# Design review: a minibinder against an N-acetyltransferase

Target N-acetyltransferase sequence: MINLERHMQRVMADTGNPNLLNEIQDACRKKQAFCFGAPDAQIVLKPMVKDGIPYVLVWLGICDGCDGVARYLPEVKKLTRMSGGRWAEFHTTRKGFIRLGKRLGFERMPDDEDGFMVFRIRV

Starting minibinder sequence: MKYAIYRIYSDGSVEIILEAKNKETNKEVEKEIKKLFKKRFNKEEEEEEEEDGIYLIVMEDEQ

Folding the sequences together gives this model.
């Protein structure tokens, strides 16, 4: 199992949010977000509602190696669709997702309030 | 994908919530995940403080 704390150090530095790990853990304890584990990945999904429309935020996606994003996207889409969510989305500072997100079928939305890129895929 | 749901308490103890052994029981685990998501879709900011522990949903490739 991937050590969440080790990977979170990089993510917290990249986003400038040193409290992110605690926020995720607290949300999971309150059943507001859900931690999924696999031998090569940890993914945190947070069901959200925007203007009355349900969707799923991929709050965290950590994988050993770059191909893990493509490996688990079909499952994220399945979980979103079966629960009634209309899209899945993630926010990132990593510019590599401009090309990869397009290849995987994501639509780039306007940046969020913190300036992060936003990628959305309808399910 | 085959799922299992565990609850991991702060003292390190583990409770098995649901485990899939075949396709039929896996559908029951998926139904429980669906219920968890739908509960959040229906309750925007309400907190339901209960016992300690977090759910860990384990994913395993089907062969």
């Amino acid at each position: 199992m991937i050590n969440l704390e080790r990977h979170m150090q990089r993510v917290m530095a990249d986003t400038g949010n040193p409290n992110l790990l605690n926020e995720i853990q607290d949300a999971c304890r309150k059943k507001q977000a859900f931690c999924f584990g696999a031998p090569d990945a940890q993914i945190v999904l947070k069901p959200m509602v925007k203007d009355g429309i349900p969707y799923v935020l991929v709050w965290l996606g950590i994988c050993d190696g770059c191909d893990g994003v493509a490996r688990y996207l079909p499952e994220v889409k399945k979980l979103t669709r079966m629960s009634g969510g209309r899209w899945a989305e993630f926010h990132t500072t990593r510019k590599g997702f401009i090309r990869l997100g397009k290849r995987l079928g994501f639509e780039r939305m306007p940046d969020d309030e913190d300036g992060f890129m936003v990628f959305r895929i309808r399910v | 994908m085959k799922y299992a749901i565990y609850r991991i308490y702060s003292d390190g103890s583990v409770e098995i919530i649901l485990e899939a052994k075949n396709k039929e029981t896996n559908k029951e685990v998926e139904k429980e995940i669906k219920k968890l998501f739908k509960k959040r879709f229906n309750k925007e900011e309400e907190e339901e403080e209960e016992e300690d522990g977090i759910y860990l949903i384990v994913m395993e490739d089907e062969q």

Every structure and outcome here was computed, with nothing measured in the lab.

Round 1. Incorporating K34F/L36V into the starting design was predicted to reduce affinity. On the binder's first helix, Phe34 kept the lysine's contact with target Met82 and added Leu79, while Val36 still lay against target Phe34. Binder Ile33 shifted from target Met82 to Phe36. The contacts did not clearly explain the loss, and the starting design remained the parent.

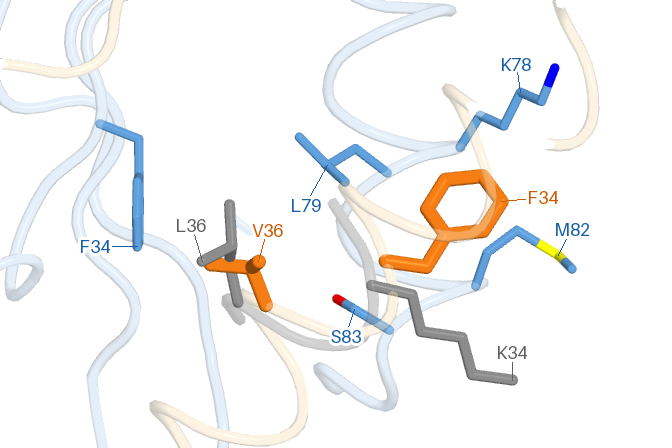
K34F/L36V near target Phe34, Leu79 and Met82, with old side chains in gray, new ones in orange and target residues in blue. The close-ups each come from a single predicted structure, whose polar contacts are dashed; the text follows the consensus of the predictions, so the two can differ.

Round 2. E30L/R40H was evaluated for its effect on binding, and the prediction was unfavorable. Binder Glu30, on the first helix, gave up a salt bridge with target Lys78, and the leucine rested on Met82 instead. Farther along the helix, His40 kept the arginine's contacts with target Gln32, Phe34 and Pro47 and added a hydrogen bond to the Lys31 backbone. Neither mutation could be singled out as the cause.

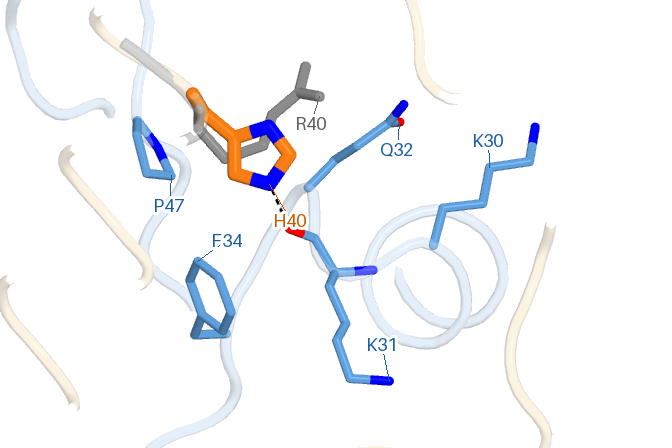
R40H beside target Lys31, Gln32, Phe34 and Pro47.

Round 3. Against the target, the I33V/K34D/K38R variant was predicted to perform far worse than the parent. On the binder helix, Val33 met target Phe36 in place of Met82, and Asp34 stayed on Met82. Arg38 kept its contact with target Ser83 and added a hydrogen bond to the Met82 backbone. Shorter side chains at 33 and 34, one of them a carboxylate, may have covered the nonpolar methionine poorly.

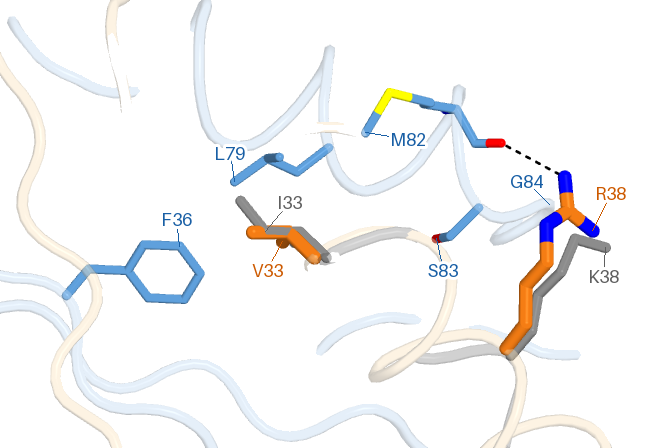
I33V and K38R near target Phe36, Met82 and Ser83.

Round 4. For R40N/F41I, the predicted verdict was an impaired binder. Binder Phe41 had spread across target Pro47, Met48, Pro54, Tyr55, Ser83 and Gly85, whereas isoleucine only grazed Val49 and Ser83. Asn40 exchanged the arginine's packing for a hydrogen bond to the target Lys31 backbone, and binder Phe37 lost target Leu45 and Val56. A small branched residue probably could not fill the space of the aromatic ring.

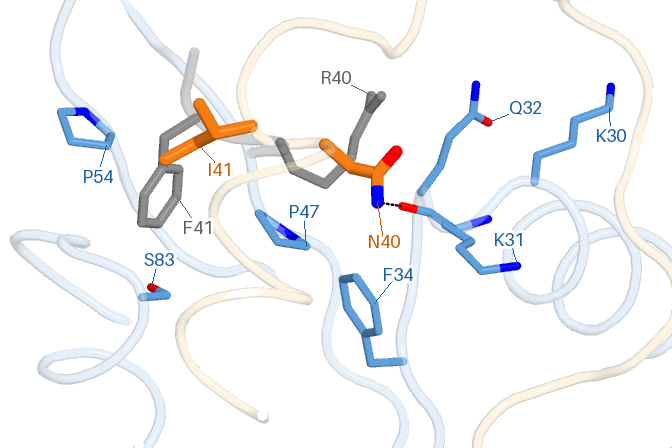
R40N/F41I among target Lys31, Phe34, Pro47, Pro54 and Ser83.

Round 5. Y3W/E47D was flagged for a large predicted loss of affinity. Tyr3, on the binder's first strand, had lain against target Phe36, Glu75 and Leu79 and hydrogen-bonded to Glu75. Tryptophan moved to Lys78, Leu79 and Met82 and lost that bond, suggesting that the tyrosine's size and hydroxyl suited this partly polar site. In a binder loop, Asp47 lost the glutamate's faint contact with target Lys30.

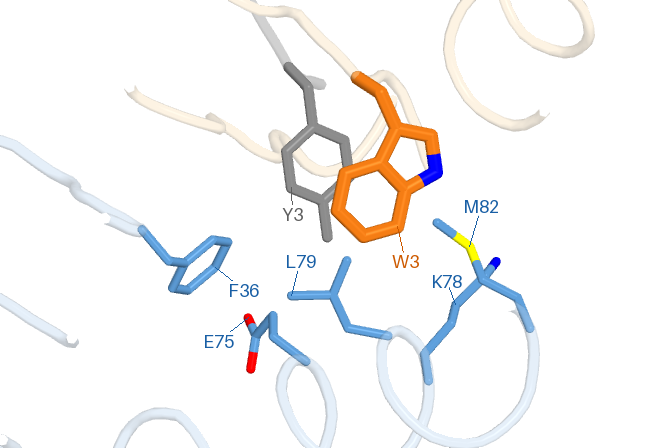
Y3W near target Phe36, Glu75, Lys78, Leu79 and Met82.

Round 6. M1F/E49P was annotated as affinity-reducing in the prediction. At the binder's N-terminus, phenylalanine met target Tyr72 and Glu75 just as methionine had. In the loop, Pro49 lost the glutamate's marginal contacts with target Arg29 and Lys30. Proline may have constrained the loop, but such small contact changes left the result unexplained.

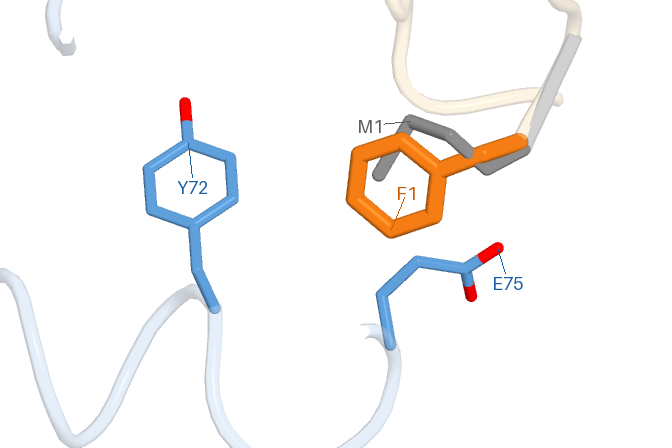
M1F against target Tyr72 and Glu75.

Round 7. Incorporating L36R/F37L/Y55R was predicted to reduce affinity sharply. The variant had no reliable placement on the target, so only the old contacts could be read. Binder Phe37 had nestled among target Phe34, Phe36, Leu45, Pro47, Val56 and Ser83, with binder Leu36 also on Phe34 and Tyr55, in the third strand, on Lys31. Shrinking the central ring while adding positive charges beside an aromatic residue and a lysine plausibly disrupted the fit.

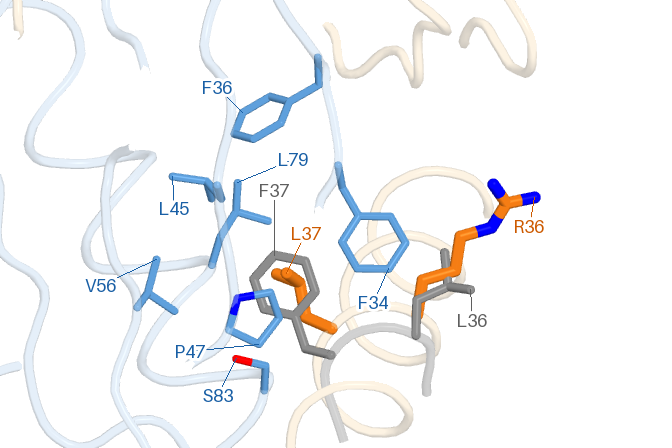
L36R and F37L by target Phe34, Phe36, Leu45, Pro47 and Val56.

Round 8. R40Q/Y55F/I57R was evaluated, and the predicted effect was strongly unfavorable. The binding geometry again became uncertain. In the parent, binder Ile57 had paired its backbone with target Cys35 and Gly37 and laid its side chain on Phe36, likely a poor setting for arginine's charge. The helix mutation at 40 and the removal of the binder's Tyr55 hydroxyl could also have contributed.

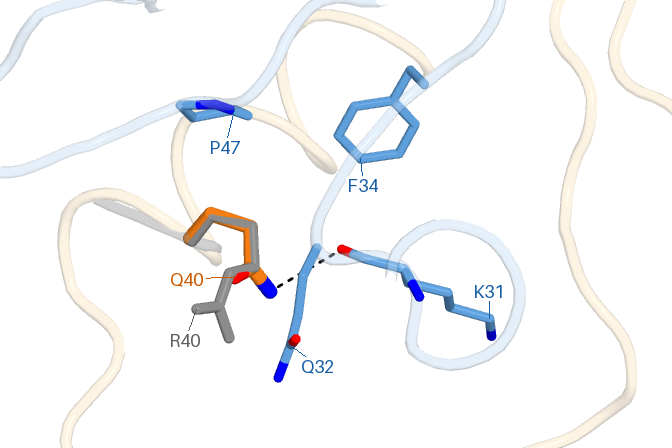
R40Q near target Lys31, Gln32, Phe34 and Pro47.

Round 9. Against the target, F37V/I57F was predicted to perform worse than the parent. Binder Val37 reached only target Phe34 and Ser83, giving up Phe36, Leu45, Pro47 and Val56. Binder Phe57 preserved the strand's backbone hydrogen bonds and touched both target Phe34 and Phe36. The extra aromatic contact apparently did not make up for an underfilled pocket at binder position 37.

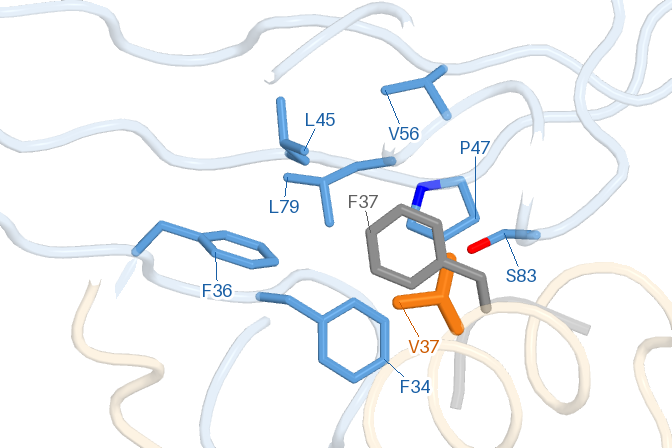
F37V facing target Phe34, Phe36, Leu45, Pro47, Val56 and Ser83.

Round 10. The predicted verdict on M1L/I54T was an equivalent binder. Binder Leu1 reproduced the methionine's contacts with target Tyr72 and Glu75. In the third strand, Thr54 kept target Cys28 but lost Arg29, while binder Glu49 gained a salt bridge with target Lys30. Both positions seemed to tolerate modest changes, although opposing effects could have cancelled. The parent was retained.

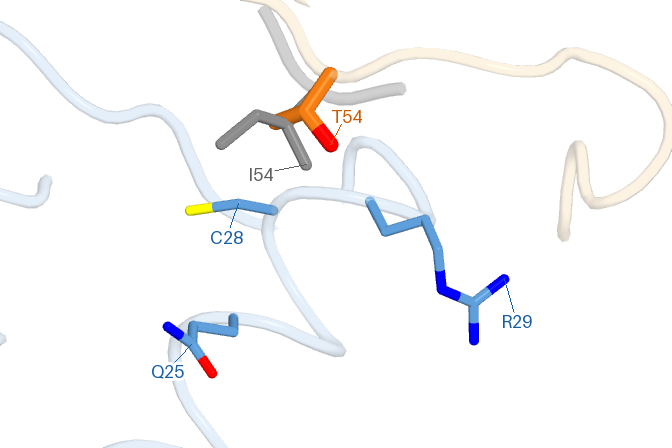
I54T beside target Gln25, Cys28 and Arg29.

Round 11. I33M/F37L was flagged for a large predicted drop in affinity. Binder Leu37 held target Phe34, Phe36 and Ser83 but fell short of Leu45, Pro47 and Val56. Binder Met33 only brushed target Phe36, Leu79 and Met82, where isoleucine had sat firmly on Met82. Both replacements were hydrophobic, which suggested that shape mattered here as well as nonpolar character.

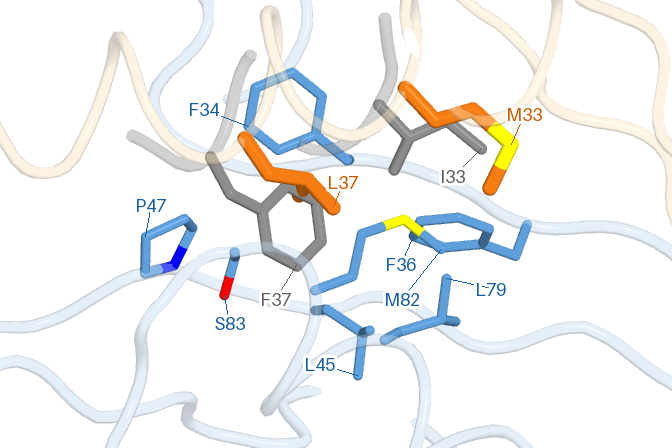
I33M/F37L among target Phe34, Phe36, Leu45, Pro47 and Met82.

Round 12. E30L/F37Y/I57Q was annotated as strongly affinity-reducing in the prediction. No dependable complex emerged. Besides removing the acid at binder position 30, the mutations added a hydroxyl to the ring that had occupied a largely nonpolar pocket and put an amide where binder Ile57 had covered target Phe36. Burying either polar group may have been costly.

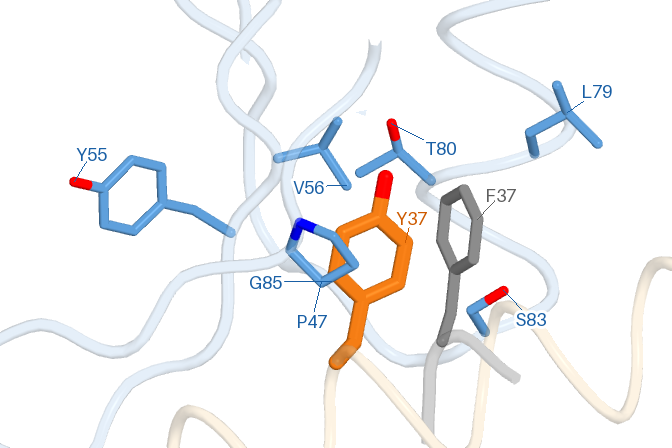
F37Y, with the variant laid onto the parent's pose, near target Pro47, Val56, Leu79 and Ser83.

Round 13. Incorporating E47D/I57E was predicted to reduce affinity greatly. The binder's position could not be modelled with confidence. Its Glu47 had hardly engaged target Lys30, so the likelier cause was a charge replacing Ile57 against target Phe36. However, E47D had also been part of the large loss in round 5 and could not be cleared.

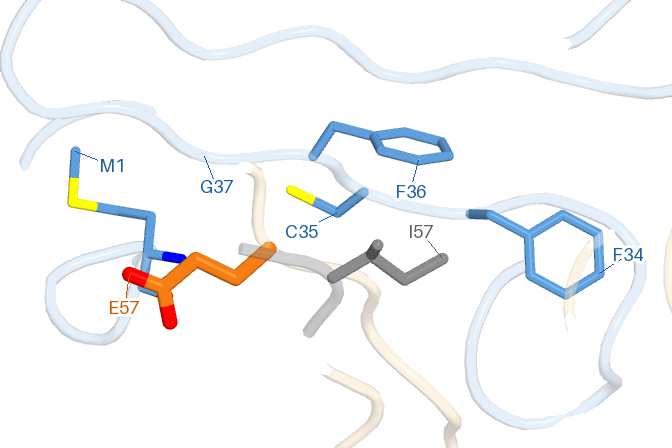
I57E near target Phe34, Cys35, Phe36 and Gly37.

Round 14. Y3N/E30Q/V58H was evaluated, and the prediction was strongly unfavorable. This variant also lacked a trustworthy pose. Asparagine removed the binder's Tyr3 ring, which had spanned target Phe36, Glu75 and Leu79, and Gln30 removed the charge that had paired with target Lys78. Binder Val58 had only skimmed target Gly37, so any harm from histidine there may have arisen within the binder's own fold.

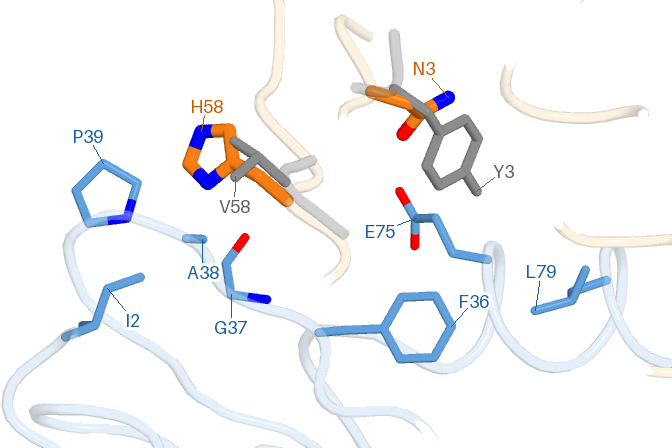
Y3N and V58H near target Phe36, Gly37, Glu75 and Leu79.

Round 15. Against the target, S10E/E30K was predicted to perform better than the parent. Binder Ser10, in a loop, had made no lasting contact, whereas glutamate formed a salt bridge with target Arg29. Binder Lys30 gave up the bridge to target Lys78 and only grazed Met82, so that bridge was evidently dispensable in this combination. The new charge pair may have helped, but neither mutation was tried alone. This variant became the parent.

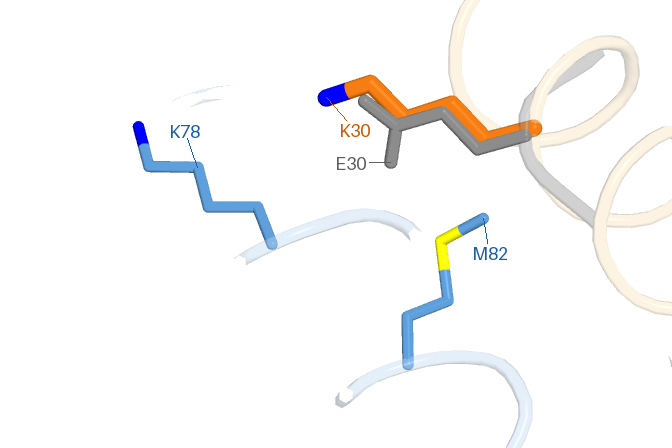
E30K near target Lys78 and Met82.

Round 16. For R40A/E49D/G53S, the predicted verdict was an improved binder. Binder Ala40 kept the arginine's contacts with target Gln32, Phe34 and Pro47, suggesting that the long charged side chain was unnecessary. Ser53, in the binder's third strand, and Glu50, in the preceding loop, gained backbone hydrogen bonds with target Lys31, while Asp49 made no stable contact. The bridge from binder Glu10 to target Arg29 disappeared, as did the contacts of binder Lys38 with Ser83 and Phe41 with Gly85. Closer pairing around target Lys31 may have outweighed these losses, and all three mutations were carried forward.

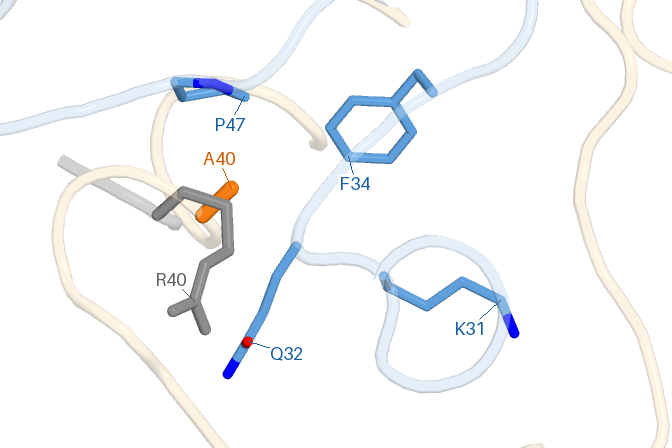
R40A against target Lys31, Gln32, Phe34 and Pro47.

The best design overall carried S10E/E30K/R40A/E49D/G53S. It was predicted to bind better than the starting design, and its interface was modelled with confidence.

Final minibinder sequence: MKYAIYRIYEDGSVEIILEAKNKETNKEVKKEIKKLFKKAFNKEEEEEDEEDSIYLIVMEDEQ

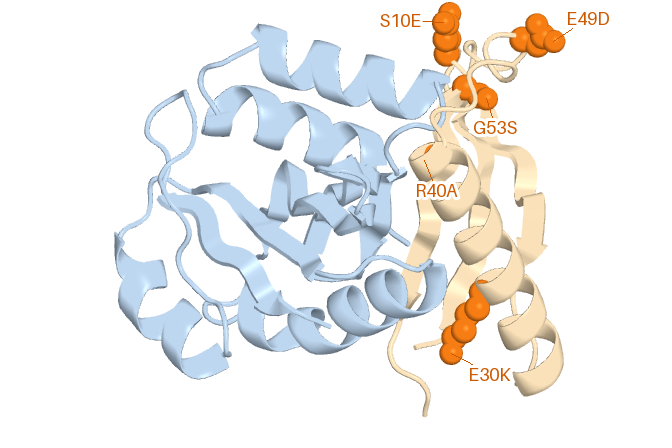
The final complex, with the target in pale blue, the binder in pale orange and side chains that differ from the start as orange spheres.

Because mutations always came in groups, preferences at single positions remained inferences. The predictions favored a binder helix that set Phe37 into the pocket around target Phe34, Phe36, Leu45, Pro47 and Val56, with Phe41 extending over Pro47, Pro54 and Tyr55. Nearby, they favored keeping binder Ile33 and Lys34 on target Met82 and Leu36 on target Phe34, while alanine sufficed at binder position 40.

They also favored a binder strand paired with target Cys35 and Gly37 through the backbones of Ile57 and Met59, with a nonpolar side chain at 57 covering target Phe36. Binder Tyr3 supplied both a ring and a hydrogen bond at target Glu75, and Asp61 kept an untested salt bridge with target Arg71. The best designs made additional polar contacts at target Arg29 or Lys31, and neither needed the bridge to Lys78.

The predictions argued against smaller side chains at binder positions 37 and 41, a hydroxyl at 37, polar or charged residues at 57, and tryptophan or asparagine at 3.